Antibody design against a PqqD family protein

The target is a PqqD family protein from a Dermatophilaceae bacterium: MTDPVVTATEVADALVGDDGAVVLVVSGGQHHVLRLSLLGQAIREIAATGVPMSRLTDELVGRFGGAGADPAADVVALVNQLESAGLVRVDG

The starting antibody Fv, numbered sequentially along its heavy (H:) and light (L:) chains, is: VH: EVQLQQSGPELVKPGASVKISCKASGYTFTKSKMNWMKQSPEKSLEWIGEINPKTGVTTDNQKFKAKATLTVDKSSSTAYMQLKSLTSEDSAVYYCARGELLYWGQGTSVTVSS VL: DIVLTQSPASLAVSLGQRATISCRASESLKGVDGNYLQWYQQKPGQPPKVLIYAALFRISGVPARFSGSGSGTDFSLNIHPVEEDDIAMYFCQQGVQLPLTFGGGTKLEIK

Computed backbone of the complex, before any changes:
Amino acid sequence: MTDPVVTATEVADALVGDDGAVVLVVSGGQHHVLRLSLLGQAIREIAATGVPMSRLTDELVGRFGGAGADPAADVVALVNQLESAGLVRVDG
Amino acid sequence: EVQLQQSGPELVKPGASVKISCKASGYTFTKSKMNWMKQSPEKSLEWIGEINPKTGVTTDNQKFKAKATLTVDKSSSTAYMQLKSLTSEDSAVYYCARGELLYWGQGTSVTVSS
Amino acid sequence: DIVLTQSPASLAVSLGQRATISCRASESLKGVDGNYLQWYQQKPGQPPKVLIYAALFRISGVPARFSGSGSGTDFSLNIHPVEEDDIAMYFCQQGVQLPLTFGGGTKLEIK
């Protein structure tokens, strides 16, 4: 598996708190309000200027403790969900 | 270290009211929502509601809307829950918990006896 | 309201063996950033203690013998190997929508 770079996309607005965030995403001329947990906000913070997927995984494990049997696969799945929501971009 | 220190046990008569406190320390009180839960003997936990301590805005579980009132005092970093018109059904342990429920108070036992 | 159904209601497991606790949700717990499902351990006289965050992530300081799995509506907490300190109640909890709701609990005993 390659080590793609994950970059947080720019959002129209964000209200960031200690419990996660509420972000405003504009898609197709419409505004969408999306709720992020601590996990989603942490991913976007770590990836603010771009981060390799392997380093994102290491950082999340450091912050939240160990994940299940395959942390790398779990993080890839999370990143793919965020990409589908327009909250990160994956390059590589 | 995040800590939530709740007020002590309450023994009260039916029809009375009680006010339970939850004093927060180890984090910025206004940056996390405060939640309240009820745990009856041999029952699962039930969410009562949440309060945004910065704005005072609450979101309540409809089941508890007439029973519980949530408030905060920002200057003392303390959240409060008032339970009114108490019946034996209200006898339980009540918990406060921060944000996504990762940090819990020690619990406050309320016993309603005739 | 999202109903969380835990099974079994009680479970007796030999020391060193595997305990598996199921949590099934009446609606998907999946948000844009993962599943909004936590697992808690509660010992008598104590508040719940979080073990697993977002279905999959073990909270720092929680022993590695605890792991979570699942997505959408079907989730599991695994304890392997089971130790005497693991005698407790276990709850799942969803945070995807209000009101927050909890599973009915699973009592773990050593046989």
């Amino acid at each position: 598996m390659t080590d793609p770079v994950v970059t947080a996309t720019e959002v129209a607005d964000a209200l960031v708190g200690d419990d996660g965030a509420v972000v405003l995403v504009v898609s197709g001329g419409q505004h969408h309000v999306l709720r992020l947990s601590l996990l989603g906000q942490a991913i976007r913070e770590i990836a603010a200027t771009g981060v390799p997927m392997s380093r994102l995984t290491d950082e999340l494990v450091g912050r939240f403790g160990g994940a299940g049997a395959d942390p790398a696969a779990d993080v890839v799945a999370l990143v793919n969900q965020l990409e589908s929501a327009g909250l990160v971009r994956v390059d590589g | 270290e995040v800590q939530l220190q709740q007020s002590g046990p309450e023994l009260v008569k039916p029809g009375a009211s009680v006010k339970i406190s939850c004093k927060a320390s180890g984090y910025t009180f206004t940056k996390s929502k405060m939640n309240w839960m009820k745990q009856s003997p041999e029952k699962s936990l039930e969410w009562i509601g949440e309060i945004n301590p910065k704005t005072g805005v609450t979101t309540d579980n409809q089941k508890f809307k007439a029973k519980a009132t949530l408030t905060v005092d920002k200057s003392s970093s303390t959240a409060y829950m008032q339970l009114k018109s108490l019946t034996s059904e209200d006898s339980a342990v009540y918990y406060c918990a921060r944000g996504e429920l990762l940090y819990w108070g020690q619990g406050t036992s309320v016993t309603v006896s005739s | 309201d999202i109903v969380l159904t835990q099974s079994p209601a009680s479970l007796a497991v030999s020391l060193g063996q595997r305990a598996t606790i199921s949590c099934r949700a009446s609606e998907s717990l999946k948000g844009v950033d993962g599943n909004y499902l936590q697992w808690y351990q509660q010992k008598p006289g104590q508040p719940p203690k979080v073990l697993i965050y977002a279905a999959l992530f073990r909270i720092s300081g929680v022993p590695a013998r605890f792991s979570g799995s699942g997505s959408g509506t079907d989730f599991s907490l695994n304890i392997h190997p089971v130790e005497e300190d693991d005698i407790a109640m276990y709850f799942c909890q969803q945070g995807v929508q209000l009101p927050l709701t909890f599973g009915g609990g699973t009592k773990l005993e050593i046989k």

Every structure and binding outcome here is a computed prediction, and none comes from an experiment.

1. What happens with H:R98→F, L:D33→N, L:L56→T and L:R58→K together? The variant is predicted to bind much more weakly than the start, which remains the working design. No reliable complex emerges. Phenylalanine cannot keep the salt bridge from H:R98 to the target's D18, and asparagine may disturb the hydrogen bonds from L:D33 to S37 and G40 (unprefixed residues are always the target's). No single replacement can be blamed.

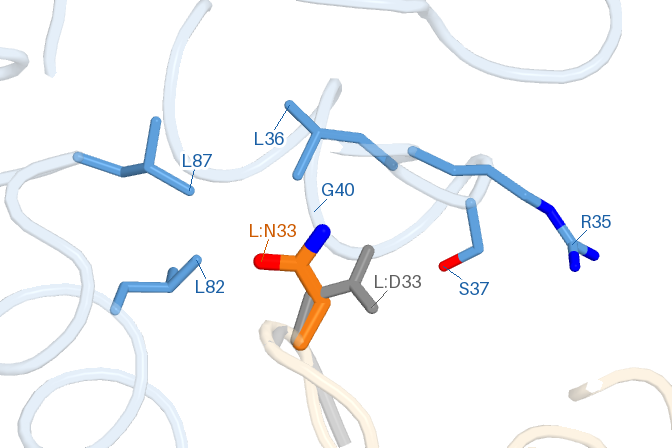
L:D33→N is overlaid on the earlier pose near S37 and G40, with the old side chain gray, the new one orange and target residues blue. Only one of the repeated predictions is pictured each time, with dashes for its possible hydrogen bonds; the description keeps to bonds found in a majority of the models.

2. How do L:D33→S and L:Y36→N fare in CDR-L1? Predicted binding is far weaker, and the model cannot place the antibody with confidence. Both original residues hydrogen-bond to S37, and the tyrosine also lies against R35. Shorter side chains probably cannot cover this stretch.

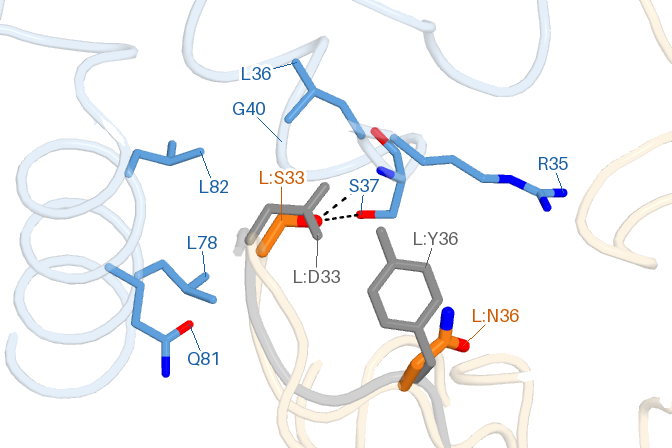
L:D33→S and L:Y36→N are shown with R35, L36, S37 and G40.

3. What about H:S32→D in CDR-H1 with L:I59→V in CDR-L2? This pair is predicted to bind much more weakly, with no dependable pose. The serine hydrogen-bonds to D19, while the isoleucine only grazes F64. An aspartate beside the acidic D18 and D19 suggests charge repulsion, though it is not tested alone.

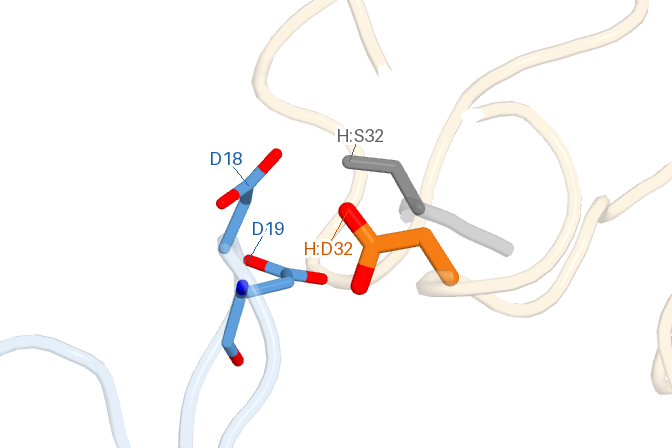
H:S32→D is shown with D18 and D19.

4. Suppose the step is L:Y36→D with L:F57→Y? Modelled binding weakens sharply and the pose becomes uncertain. Aspartate removes the ring lying on R35 and S37. Tyrosine adds a hydroxyl where L:F57 nestles among the nonpolar L39, F64, A67 and L78. Either could be costly.

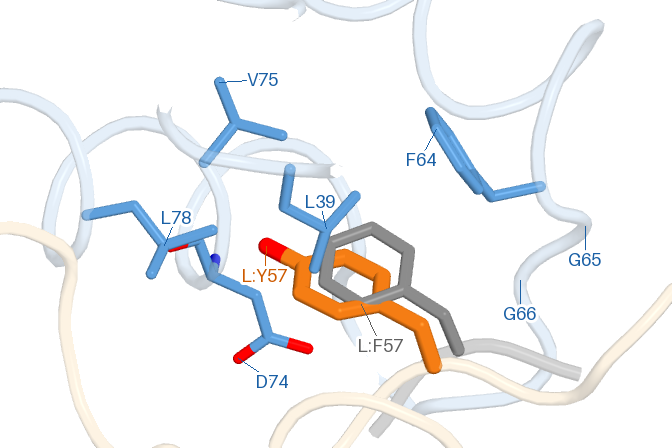
L:F57→Y is shown with L39, F64, V75 and L78.

5. What follows from L:V32→A and L:Y36→T, both in CDR-L1? The prediction is for much weaker binding, without a trustworthy structure. The valine rests on A85 and L87, and the tyrosine on R35 and S37. Shrinking both plausibly leaves too little surface in contact.

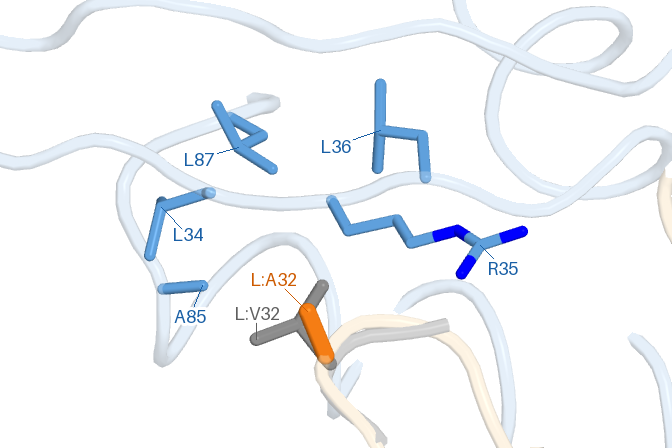
L:V32→A is shown with L36, A85 and L87.

6. How does the antibody respond to H:E100→L, L:K30→R, L:G31→D and L:A54→G? It is predicted to bind far more weakly, and no convincing arrangement is found. Leucine lacks the carboxylate of H:E100, which hydrogen-bonds to the backbone of L38. L:K30 and L:G31 meet Q81, and replacing that glycine may strain the loop. L:A54 merely brushes L39. The effects cannot be separated.

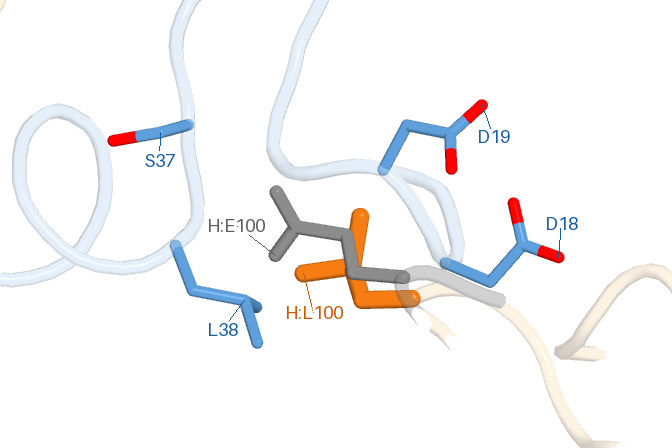
H:E100→L is shown with S37 and L38.

7. And H:S32→L combined with L:F57→S? Binding is expected to be much weaker, with the complex left unresolved. Leucine cannot supply the serine's hydrogen bond to D19. Perhaps more importantly, a small polar residue at L:57 would leave the hydrophobic pocket around L39, F64 and L78 largely empty.

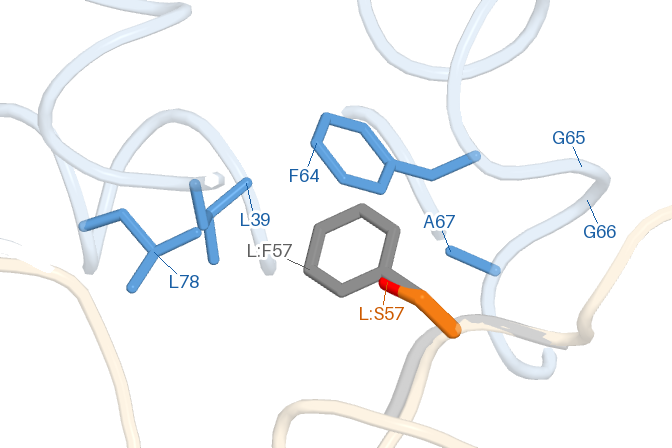
L:F57→S is overlaid on the earlier pose beside L39, F64, A67 and L78.

8. What comes of L:Y36→Q, L:Y53→F, L:A54→I and L:R58→K? These are predicted to weaken binding greatly, and no firm pose results. L:Y53, a framework residue, packs against L39 and F64 and hydrogen-bonds to the backbone of L38, a bond phenylalanine has no hydroxyl to make. The ring at L:36 also disappears, so the cause stays ambiguous.

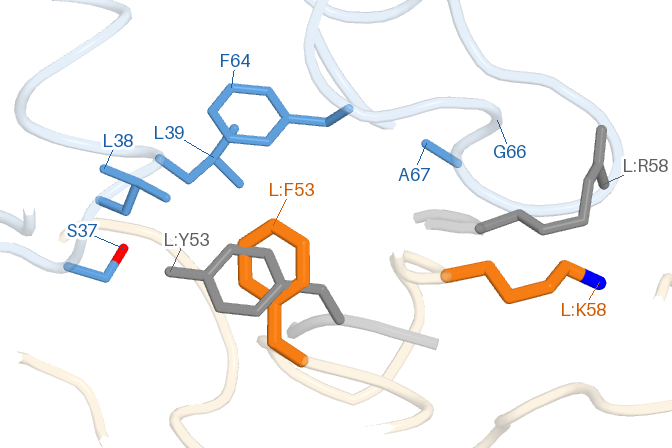
L:Y53→F and L:R58→K are shown with L38, L39, F64 and G66.

9. What do H:S32→Y and L:L56→F do? The variant is predicted to bind more weakly. The tyrosine leans on D18 in place of the serine's hydrogen bond to D19. The phenylalanine keeps the contacts with G68 and D74 and adds A67. Elsewhere L:F57 reaches L60, but L:Y53 loses its bond to L38. The extra packing apparently does not repay the lost hydrogen bonds.

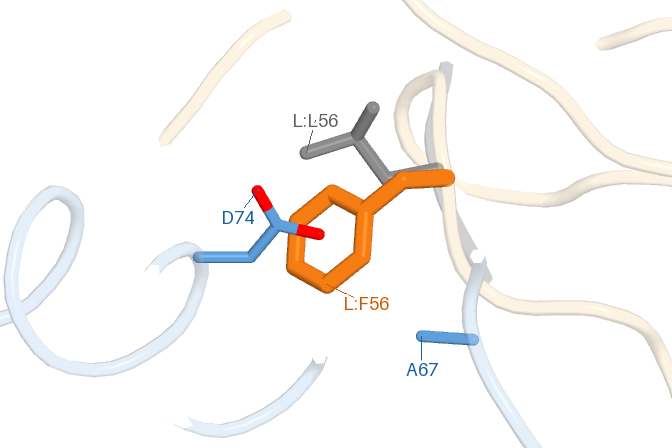
L:L56→F is shown with A67 and D74.

10. Where do L:F57→L and L:R58→M, neighbors in CDR-L2, lead? Predicted binding is weaker, so the start is still the working design. Leucine retains L39 and F64 but loses A67 and L78. Methionine lies on G66 and A67, with the backbone hydrogen bond shifting from G66 to G65. A less completely filled pocket is a likely explanation.

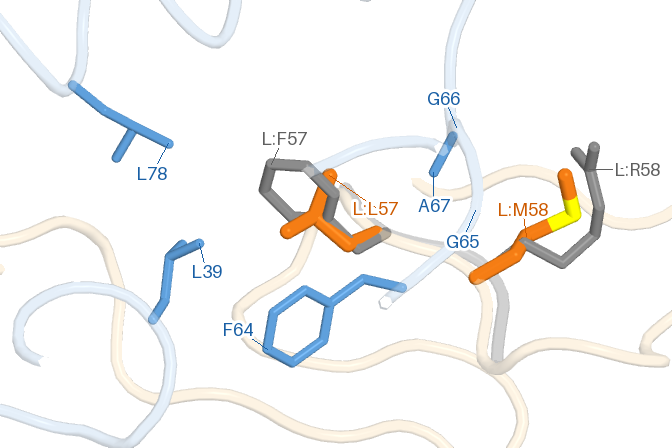
L:F57→L and L:R58→M are shown with L39, F64, G65, G66 and L78.

11. What is the effect of L:Y36→W with L:F57→W? This variant is predicted to bind more tightly and becomes the working design. L:W36 gives up the tyrosine's hydrogen bonds but spreads across R35, L36 and S37. L:W57 keeps L39, F64 and L78, trades A67 for G66, and extends to the helical residues L60, V61 and V75. Nearby, L:D33 gains packing on S37 and L82, and the bond to Q81 passes from L:G31 to L:G34, while H:E100 loses its bond to L38. The broad indole rings seem to repay these losses by burying more surface.

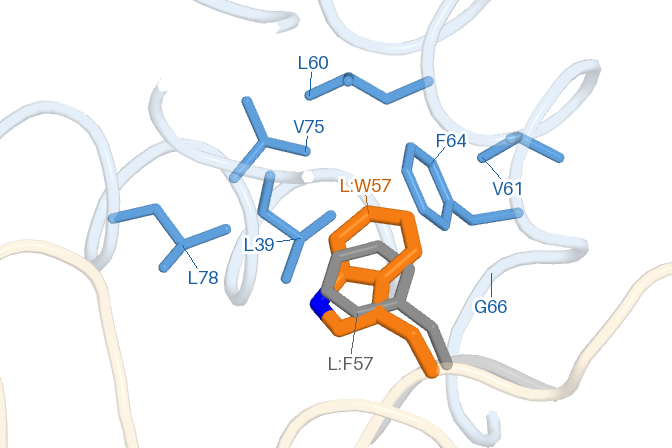
L:F57→W is shown with L39, L60, V61, F64, V75 and L78.

12. How about H:K31→R in CDR-H1 and L:V96→L in CDR-L3? Tighter binding is predicted, and both are carried forward. The lysine held D18 through a backbone hydrogen bond, whereas arginine packs against it and forms a salt bridge. L:96 makes the same backbone bond to R35 as before. The guanidinium group, well suited to an exposed carboxylate, is the likelier contributor, although it is not isolated.

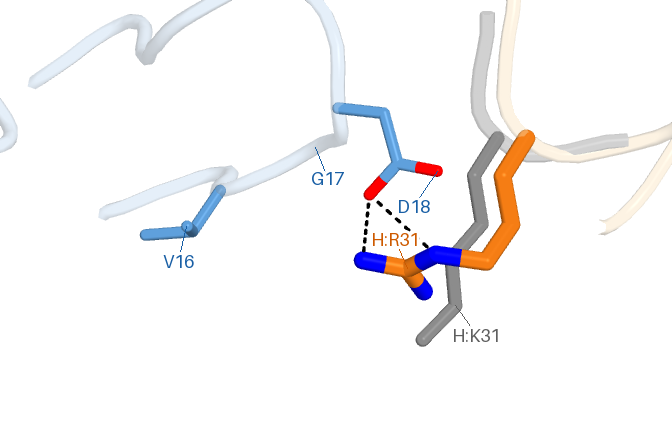
H:K31→R is shown with V16, G17 and D18.

13. What results from L:L29→V, L:I59→L, L:S60→D and L:L98→F? The set is predicted to bind more tightly and joins the working design. L:L59 now packs on F64, which isoleucine only skimmed, and L:F98 newly rests on R35. L:29 has no steady contact before or after, and L:D60 drops the serine's faint touch on R63 to G65. H:E100 regains its bond to L38 and packs on S37, and L:K30 settles on Q81. However, H:S32 and H:R98 release D19 and D18, and L:D33 stops packing on S37. Added packing at the rim may explain the net gain.

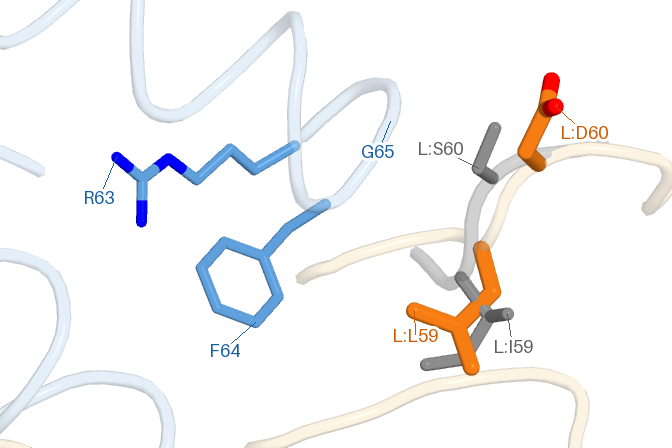
L:I59→L and L:S60→D are shown with R63, F64 and G65.

14. What about H:T28→L in CDR-H1 with H:G99→F in CDR-H3? The pair is predicted to bind more weakly and is set aside. Leucine loses the threonine's slight touch on D18. Phenylalanine packs on D18 and L38, where glycine hardly met D19, and H:E100 adds packing on L38 as L:K30 leaves Q81. These contacts do not clearly explain the decline.

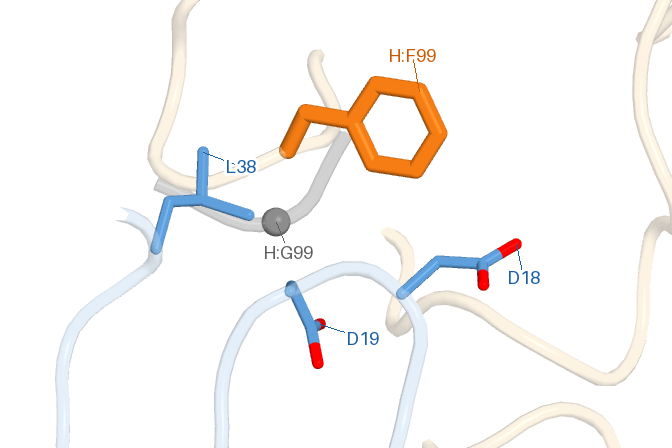
H:G99→F is shown with D18, D19 and L38.

15. What if L:W36→Y and L:W57→F restore the original rings? Modelled binding is weaker, so the tryptophans stay. Tyrosine recovers its hydrogen bonds to R35 and S37 but no longer packs on R35 or L36. Phenylalanine touches L78 but loses L60, V61 and V75, and L:F98 slips off R35. Even the return of the H:S32 bond to D19 and the H:R98 salt bridge to D18 does not compensate. This supports the tryptophans as a pair without dividing the credit.

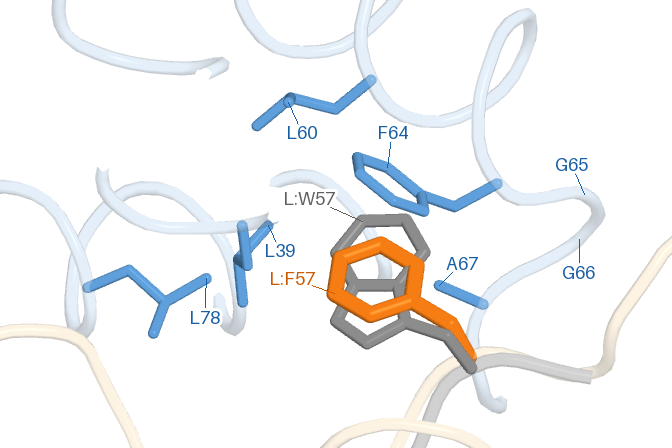
L:W57→F is shown with L39, L60, F64 and L78.

16. How do H:R31→W, L:G31→F, L:G34→N and L:Y53→L fare? The antibody is predicted to bind far more weakly, and its position cannot be modelled reliably. Tryptophan forfeits the salt bridge to D18, and leucine cannot make the hydrogen bonds from L:Y53 to the L38 and L39 backbone. Replacing the glycines beside Q81 may also crowd the interface.

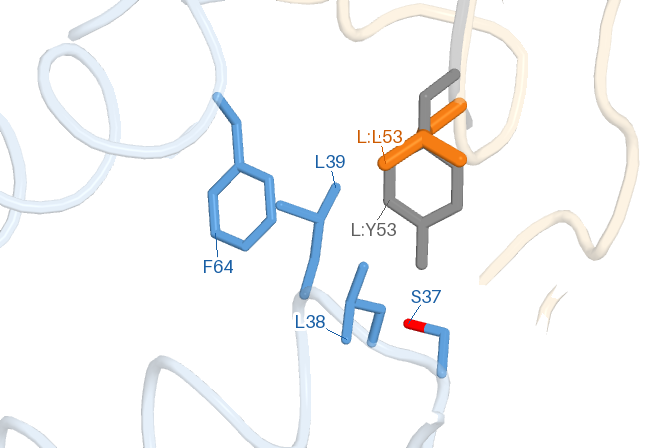
L:Y53→L is shown with S37, L38, L39 and F64.

The best design comes from step 13 and carries the replacements of steps 11 to 13. It has a confidently modelled interface and is predicted to bind much more tightly than the start: VH: EVQLQQSGPELVKPGASVKISCKASGYTFTRSKMNWMKQSPEKSLEWIGEINPKTGVTTDNQKFKAKATLTVDKSSSTAYMQLKSLTSEDSAVYYCARGELLYWGQGTSVTVSS VL: DIVLTQSPASLAVSLGQRATISCRASESVKGVDGNWLQWYQQKPGQPPKVLIYAALWRLDGVPARFSGSGSGTDFSLNIHPVEEDDIAMYFCQQGLQFPLTFGGGTKLEIK

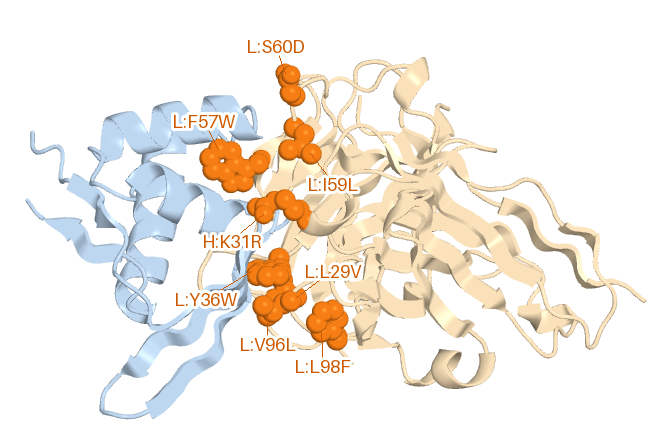
The final complex shows the target in pale blue and the binder in pale orange, with side chains that differ from the start as orange spheres.

What, then, does this target want? The predictions favor large aromatic side chains on the light chain: tryptophan at L:57 in the hydrophobic pocket of L39, L60, V61, F64 and V75, and tryptophan at L:36 across R35 to S37. Around them, they favor nonpolar packing from L:V32 on A85 and L87, L:L59 on F64 and L:F98 on R35. They also favor keeping L:D33, L:Y53 and H:E100, whose polar groups can hydrogen-bond to the target's backbone from S37 to L39, and placing arginine at H:31 against D18.

The predictions argue against small or polar substitutes at L:36 and L:57, an acidic residue at H:32 beside D18 and D19, and losing the L:Y53 hydroxyl or the glycines near Q81. Added bulk at H:32, H:99 or L:56 also accompanies weaker predicted binding. Because every step combines replacements, these preferences are inferences, best supported for the tryptophan pair.